# Nanobody variants against a bacterial NUDIX hydrolase

The target was a bacterial NUDIX hydrolase, from an enzyme family that typically cleaves nucleoside diphosphate derivatives. The site comprised one face of a helix, a neighbouring strand and nearby loops.

Target sequence: MLIRKAGAIILSSDSSDKVGLIYRTKQKDWSFPKGHIESEESSFEAMIREVVEESGLKVKLLQELPDMNYVDSQGNEVLISMYLVKSMDDNNTFGKSGDDVVEWVKIEEVSEILTYENLKKYYREILPIIFSYKSVQE

Starting nanobody (VHH): QVQLVESGGGLVQAGGSLRLSCAASRSIFSLYIIGWYRQAPGKQRELVADIVTPEYAEYADSVKGRFTIARDNAKNTAYLQMNSLKPEDTAVYYCNAEALTVDEPDLWGQGTQVTVSS

Predicted starting complex, target first:
Amino acid sequence: MLIRKAGAIILSSDSSDKVGLIYRTKQKDWSFPKGHIESEESSFEAMIREVVEESGLKVKLLQELPDMNYVDSQGNEVLISMYLVKSMDDNNTFGKSGDDVVEWVKIEEVSEILTYENLKKYYREILPIIFSYKSVQE
Amino acid sequence: QVQLVESGGGLVQAGGSLRLSCAASRSIFSLYIIGWYRQAPGKQRELVADIVTPEYAEYADSVKGRFTIARDNAKNTAYLQMNSLKPEDTAVYYCNAEALTVDEPDLWGQGTQVTVSS
């Protein structure tokens, strides 16, 4: 069975060198915001909704990223449409649910902080794209 | 090119209701945060409500419980239902579309007058 999700890597609202990570307080892990694409939603619409739900942030799209995929514990293929986005206001929390926490982490430190090896590998692959936006702050 | 057109303003007695509509000239609403702002004479324009997805709307404290924003992306239309209106709600109300993509301009309507008499 193919499970479709959407998620984002969030750059700080200033043209700073930080990424927003989600710390899930119950699981005690660090990841990117993501979730299921619901009926009648595009992957872009799902990403916007999941980012608001998990972080409370409103974001603007910078570009699409390569898909992330894996096989879950039940043998389902999971495909995640990924987006690079920029926060409109790092301090916004409206719409956020649950106890999970957003932390702003330097671009260079994100790979060490992410809990899961597949996320670290994915991040390292897309890191050159992120660096191209770090230099566009004039 | 893309235009926002507000309608539904007017004169109403305190305690009454109005429903504002905002329609876009093209099928693009899903790429925007839709909001309503208002400006009373001599005051700064202030956010009344915005709606990111049909599930996530936020409101100014002064209108919570009285106003409801909704959006219908298929019809490129957003609505502001205003109940229990007060004289202090008197203002020009503007529809705004804030782009969810970089390099796209935000959009503003021309405004519609709402006047609440005591």

All structures and outcomes came from computational prediction and scoring of the interface, and none was confirmed by experiment. Residues were numbered sequentially along each chain, without an antibody numbering scheme. Each variant was made from, and compared with, the best design so far, called the parent.

## CDR1 and CDR2 along the target helix

Mutating serine 30 to aspartate gave a variant that scored below the parent. Ser30, in CDR1, had rested against Glu45 of the target helix, and with aspartate the nanobody could not be placed reliably. Repulsion between neighbouring carboxylates was a plausible cause.

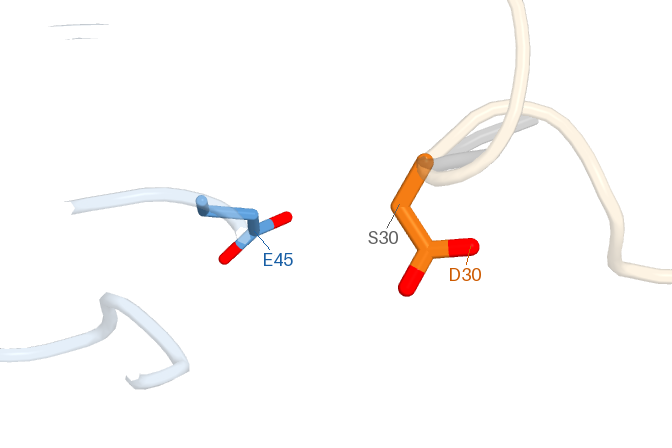
Serine 30 to aspartate beside target Glu45, with the old side chain gray, the new one orange and the target blue. These views use one predicted model apiece and draw its polar contacts as dashes; the discussion ignores those that don't recur across predictions.

With tyrosine 56 to phenylalanine and alanine 99 to serine, computed binding went up, and this variant became the parent. In CDR2, Tyr56 had touched target Arg49, Val52, Glu53 and Gly95 and hydrogen-bonded to Glu53. Phe56, lacking the hydroxyl, gave up that bond and the Arg49 contact but reached target Phe94. Ser99 in CDR3 only grazed target Lys60 and Met88, as alanine had, while framework Asn73 gained a hydrogen bond to target Glu45. A less polar ring may have suited this patch, but neither mutation was tested alone.

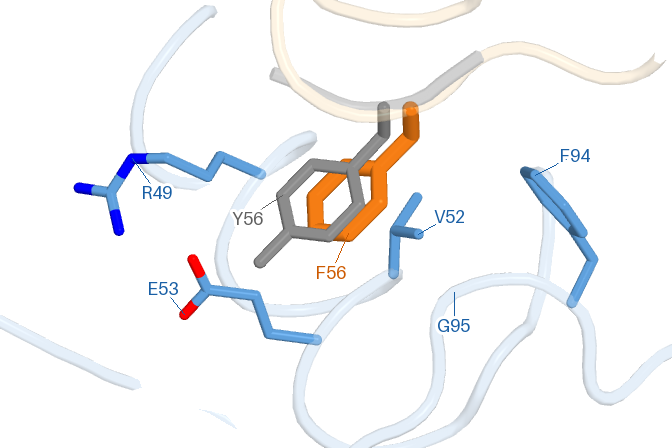
Tyrosine 56 to phenylalanine, with target Arg49, Val52, Glu53, Phe94 and Gly95.

Isoleucine 33 to phenylalanine made the modelled interface deteriorate sharply. Ile33 in CDR1 had lain against target Lys58 and Met88, whereas the variant had no dependable placement. A rigid, wholly nonpolar ring may have been a poor match there, though no contacts were available to show why.

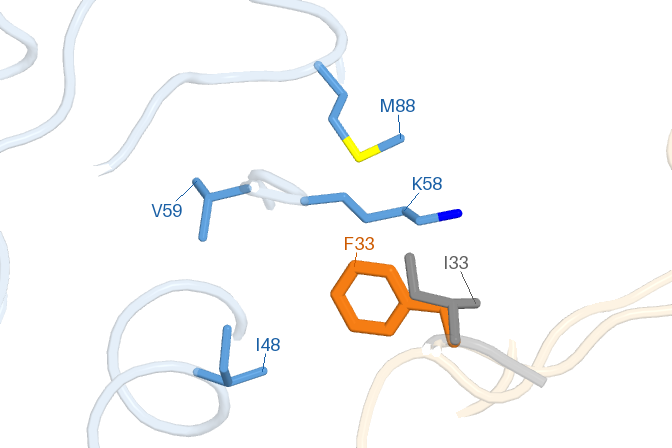
Isoleucine 33 to phenylalanine, with target Ile48, Lys58, Val59 and Met88.

When leucine 31 was changed to valine, computed binding went down. Both side chains met target Phe44 from CDR1, but the hydrogen bond between binder Asn73 and target Glu45 disappeared. The shorter, beta-branched valine may have needed a small shift of the nanobody to reach the aromatic ring.

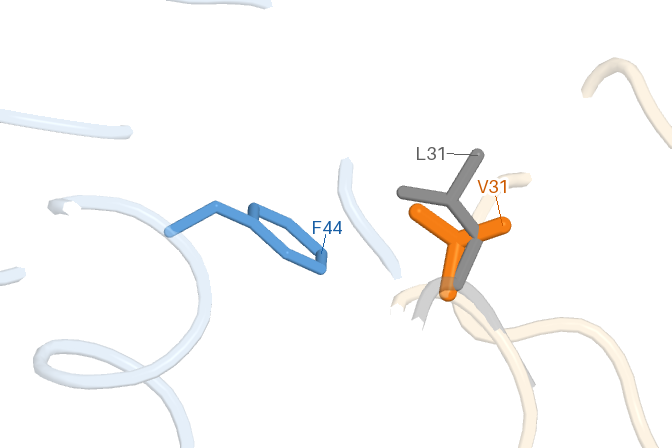
Leucine 31 to valine beside target Phe44.

## CDR3 at the target strand, and the CDR2 flank

The variant combining glutamate 58 to aspartate with leucine 100 to phenylalanine scored far below the parent. Glu58 in CDR2 had formed a salt bridge with target Lys58 and touched target Phe94. Leu100 in CDR3 had nestled against target Phe44 and Ile48, its backbone hydrogen-bonded to that of target Leu61. The prediction no longer settled on a complex. The shorter acid might have fallen short of the lysine, or the ring might have crowded the helix.

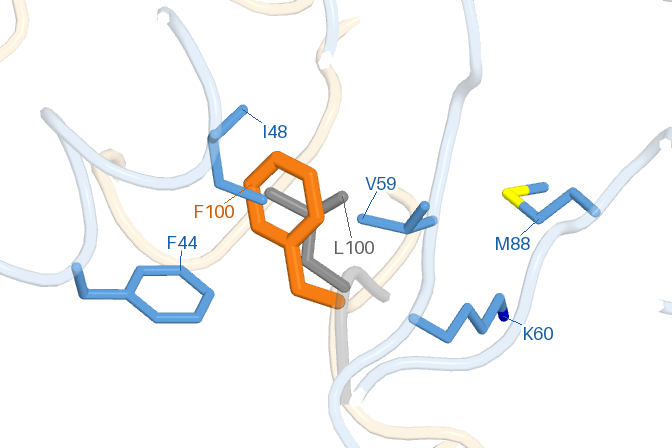
Leucine 100 to phenylalanine, with target Phe44, Ile48, Val59, Lys60 and Met88.

Glutamate 104 to arginine improved the modelled interface and was carried forward. Neither residue at this CDR3 position held a lasting contact with the target, so contacts did not explain the gain. Replacing a negative charge with a positive one could have helped at long range, since the target was acidic overall.

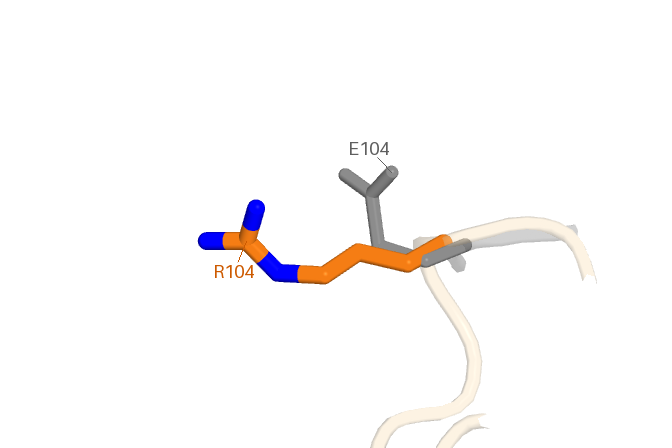
Glutamate 104 to arginine, with no target residue near enough to be drawn.

After phenylalanine 56 to tryptophan and leucine 100 to proline, computed binding went down steeply. In the parent, Phe56 lay against target Val52, Glu53 and Gly95, and Leu100 paired its backbone with target Leu61; the variant's arrangement was uncertain. Proline lacks an amide hydrogen and restricts the backbone, which could have spoiled that pairing, although the bulkier tryptophan could also have been responsible.

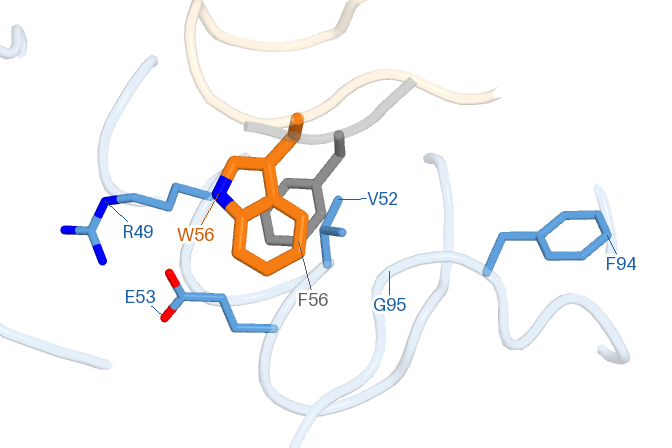
Phenylalanine 56 to tryptophan, with target Arg49, Val52, Glu53, Phe94 and Gly95.

Glutamate 55 to tryptophan, together with leucine 100 to phenylalanine, caused a large deterioration of the modelled interface. Glu55 in CDR2 had merely brushed target Arg49, whereas Leu100 had engaged both helix and strand. No trustworthy complex emerged. Both variants containing Phe100 had now fared badly, which cast suspicion on the ring without isolating it.

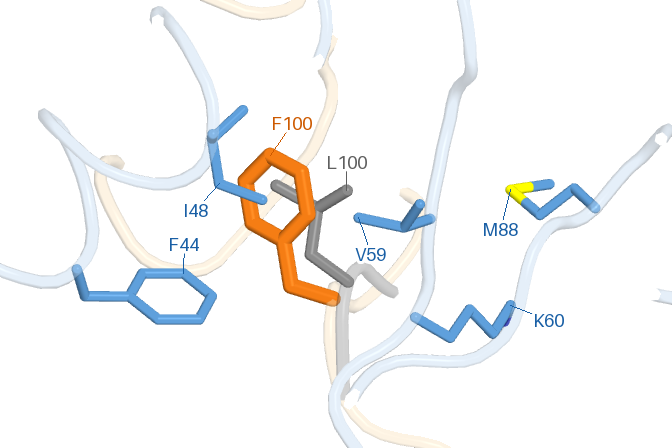
Leucine 100 to phenylalanine amid target Phe44, Ile48, Val59, Lys60 and Met88.

Pairing phenylalanine 56 to arginine with valine 102 to proline put the score far below the parent's. Val102 in CDR3 had contacted target Lys60 and Leu62 and shared a backbone hydrogen bond with target Leu61. The variant could not be positioned with confidence. Proline may have distorted the strand pairing, or arginine may have been a poor substitute for the ring against target Val52.

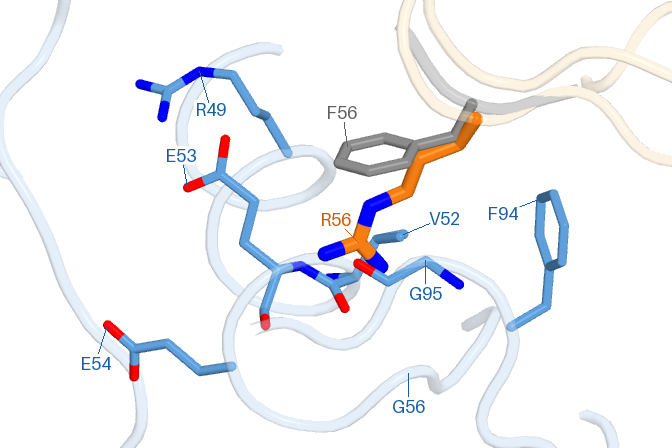
Phenylalanine 56 to arginine, laid onto the parent's pose, with target residues including Arg49, Val52, Glu53 and Phe94.

Leucine 100 to methionine raised computed binding, and the variant became the parent. Met100 kept the same partners, target Phe44 and Ile48, and the backbone bond to target Leu61. The contacts therefore offered no explanation, although a flexible, unbranched chain might have fitted this hydrophobic surface more closely.

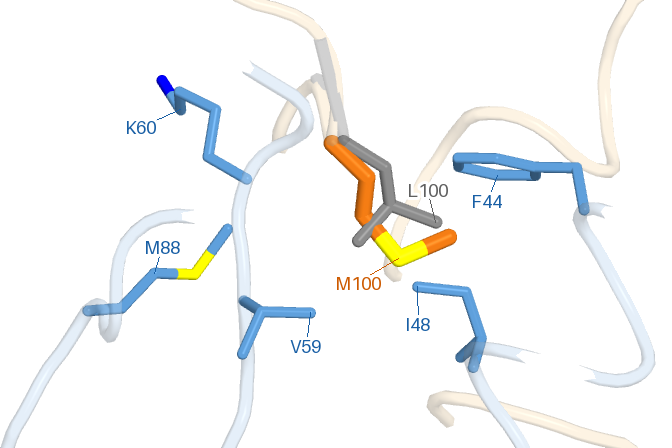
Leucine 100 to methionine, with target Phe44, Ile48, Val59, Lys60 and Met88.

## Across the target's helix and strand

With isoleucine 33 to tyrosine and glutamate 55 to glycine, the modelled interface improved, and both mutations were kept. Tyr33 retained the contacts with target Lys58 and Met88, added target Ile48 and Val59, and hydrogen-bonded to the Val59 backbone. Gly55 made no persistent contact. Target Lys58 exchanged its salt bridge to binder Glu58 for one to binder Glu98, while binder Asp50 reached target Phe94 and binder Val52 met target Val52.

The contrast with phenylalanine at position 33 suggested that a ring was useful there when a hydroxyl could anchor it to the target backbone. However, Gly55 also removed a negative charge and allowed more backbone freedom, so the credit could not be assigned to tyrosine alone.

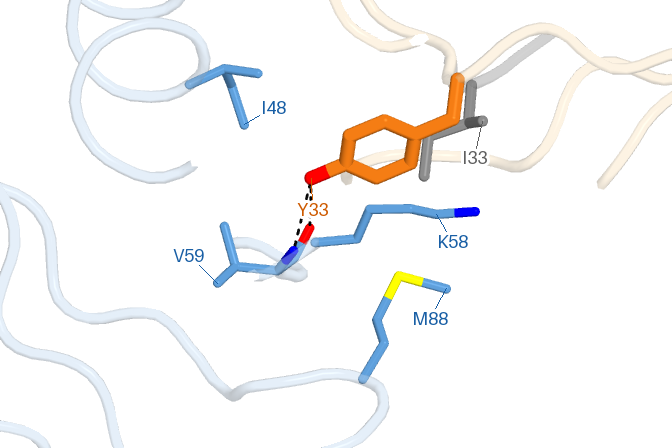
Isoleucine 33 to tyrosine, with target Ile48, Lys58, Val59 and Met88.

Methionine 100 to arginine scored about level with the parent, so methionine stayed. Arg100 preserved the contacts with target Phe44 and Ile48 and the backbone bond to target Leu61. Binder Val102 also recovered its own backbone bond to Leu61, which had lapsed in the parent. Arginine's long aliphatic stem probably stood in for methionine, suggesting that shape mattered more here than a neutral tip.

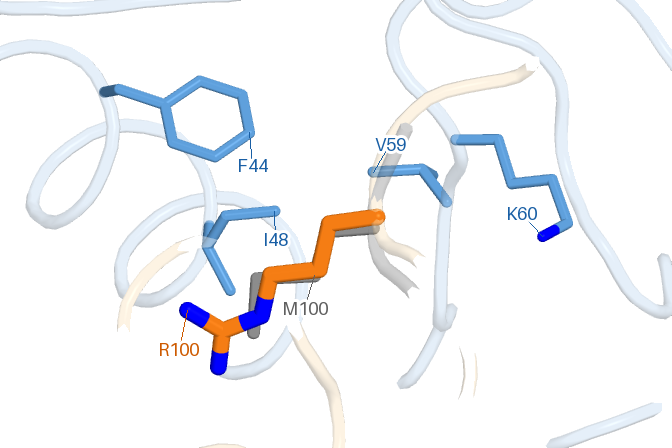
Methionine 100 to arginine, with target Phe44, Ile48, Val59 and Lys60.

On mutation of threonine 101 to isoleucine, computed binding went up, and the variant replaced the parent. Both residues leaned on target Leu61 from CDR3, but isoleucine offered more nonpolar surface while keeping the beta branch that favors an extended backbone. Next door, binder Val102 regained its backbone bond to target Leu61 and traded contact with target Lys60 for Leu62. The loop seemed to sit better along the strand.

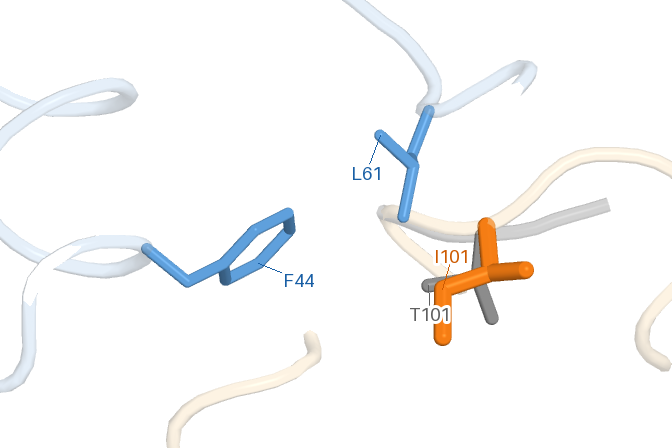
Threonine 101 to isoleucine beside target Phe44 and Leu61.

Tyrosine 33 to isoleucine and phenylalanine 56 to tyrosine, both returns to starting residues, together scored far below the parent. Ile33 lost target Ile48 and Val59, including the backbone hydrogen bond. Target Lys58 switched its salt bridge from binder Glu98 back to binder Glu58, and binder Asp50 left target Phe94. Tyr56 again touched target Gly95 and hydrogen-bonded to target Glu53, and binder Ile101 reached target Phe44, but these gains evidently did not compensate. The result fitted an important role for Tyr33, without separating the mutations.

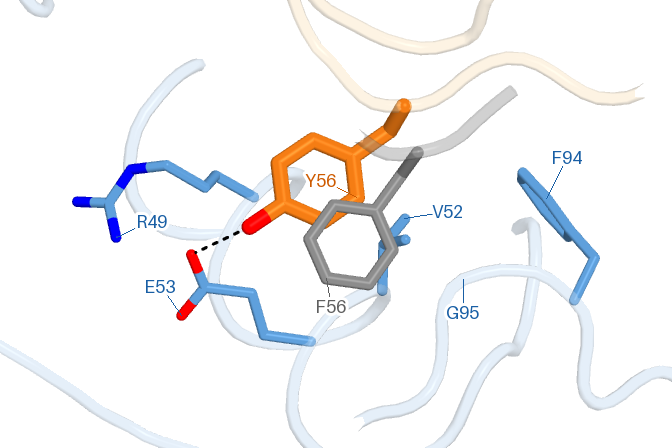
Phenylalanine 56 to tyrosine, with target Arg49, Val52, Glu53, Phe94 and Gly95.

Serine 30 to alanine left computed binding essentially unchanged and was not kept. Ala30 only skimmed target Phe44 and Glu45. Binder Asn73 lost its bond to target Glu45, and binder Tyr33 and Glu98 parted from target Met88. In exchange, Glu98 formed a salt bridge with target Lys60, and binder Glu58 hydrogen-bonded to target Asn92. The serine hydroxyl thus appeared dispensable, and the earlier penalty for aspartate more likely reflected charge or size.

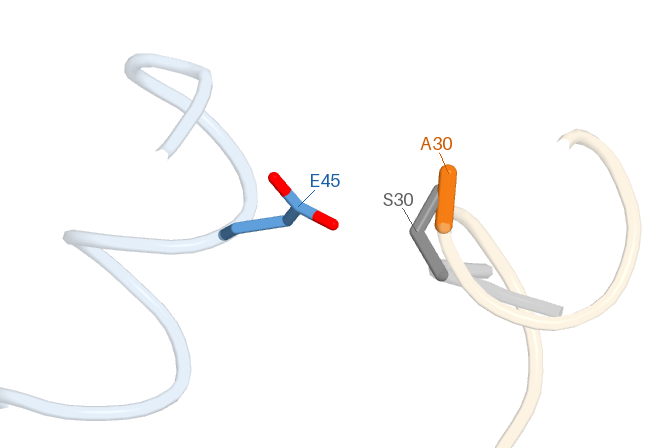
Serine 30 to alanine beside target Glu45.

With tyrosine 33 to serine and serine 99 to glutamate, the modelled interface deteriorated severely. Tyr33 had spanned target Ile48, Lys58, Val59 and Met88, and Ser99 had by then made a hydrogen bond through its backbone to target Lys60. The variant yielded no reliable binding geometry. Serine was presumably too short to reach the Val59 backbone, though the larger, charged Glu99 might also have disturbed CDR3.

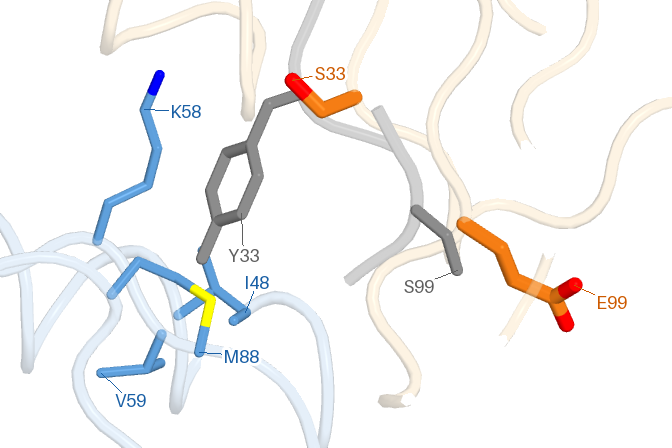
Tyrosine 33 to serine and serine 99 to glutamate, with target Ile48, Lys58, Val59 and Met88.

## The whole interface

The best design was the variant that introduced Ile101, and it also carried Tyr33, Gly55, Phe56, Ser99, Met100 and Arg104. It scored far above the starting nanobody, and its interface was predicted with confidence.

Final sequence: QVQLVESGGGLVQAGGSLRLSCAASRSIFSLYYIGWYRQAPGKQRELVADIVTPGFAEYADSVKGRFTIARDNAKNTAYLQMNSLKPEDTAVYYCNAESMIVDRPDLWGQGTQVTVSS

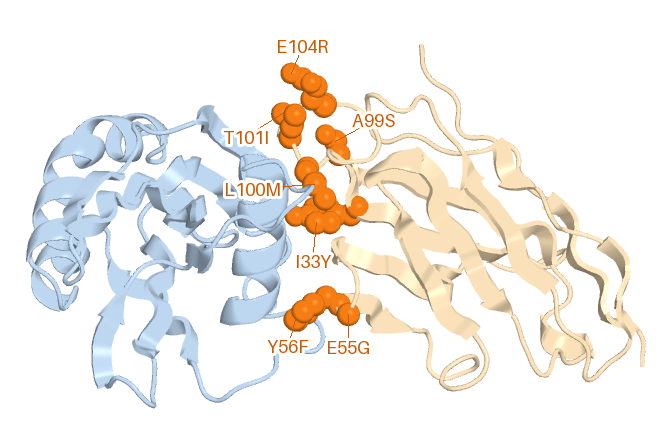
The final complex, with the target pale blue, the binder pale orange and side chains that differ from the start as orange spheres.

The predictions favored a CDR3 that paired its backbone with target Leu61 through binder positions 100 and 102. A long, flexible side chain at 100 suited target Phe44 and Ile48, and hydrophobic, beta-branched isoleucine at 101 suited Leu61. In CDR1, leucine was preferred to valine at 31, and a small neutral residue sufficed at 30. On evidence from paired mutations, the predictions also favored tyrosine at 33, bonded to the target Val59 backbone, and phenylalanine at 56 against target Val52 and Glu53. Acidic binder residues at 50 and 98 met target Lys58, while arginine outscored glutamate at the outlying position 104.

The predictions argued against aspartate at 30 and phenylalanine at 33. Less certainly, because they appeared only in paired mutations, the choices to avoid included serine at 33, tryptophan or arginine at 56, phenylalanine at 100, and proline where CDR3 paired with the target strand.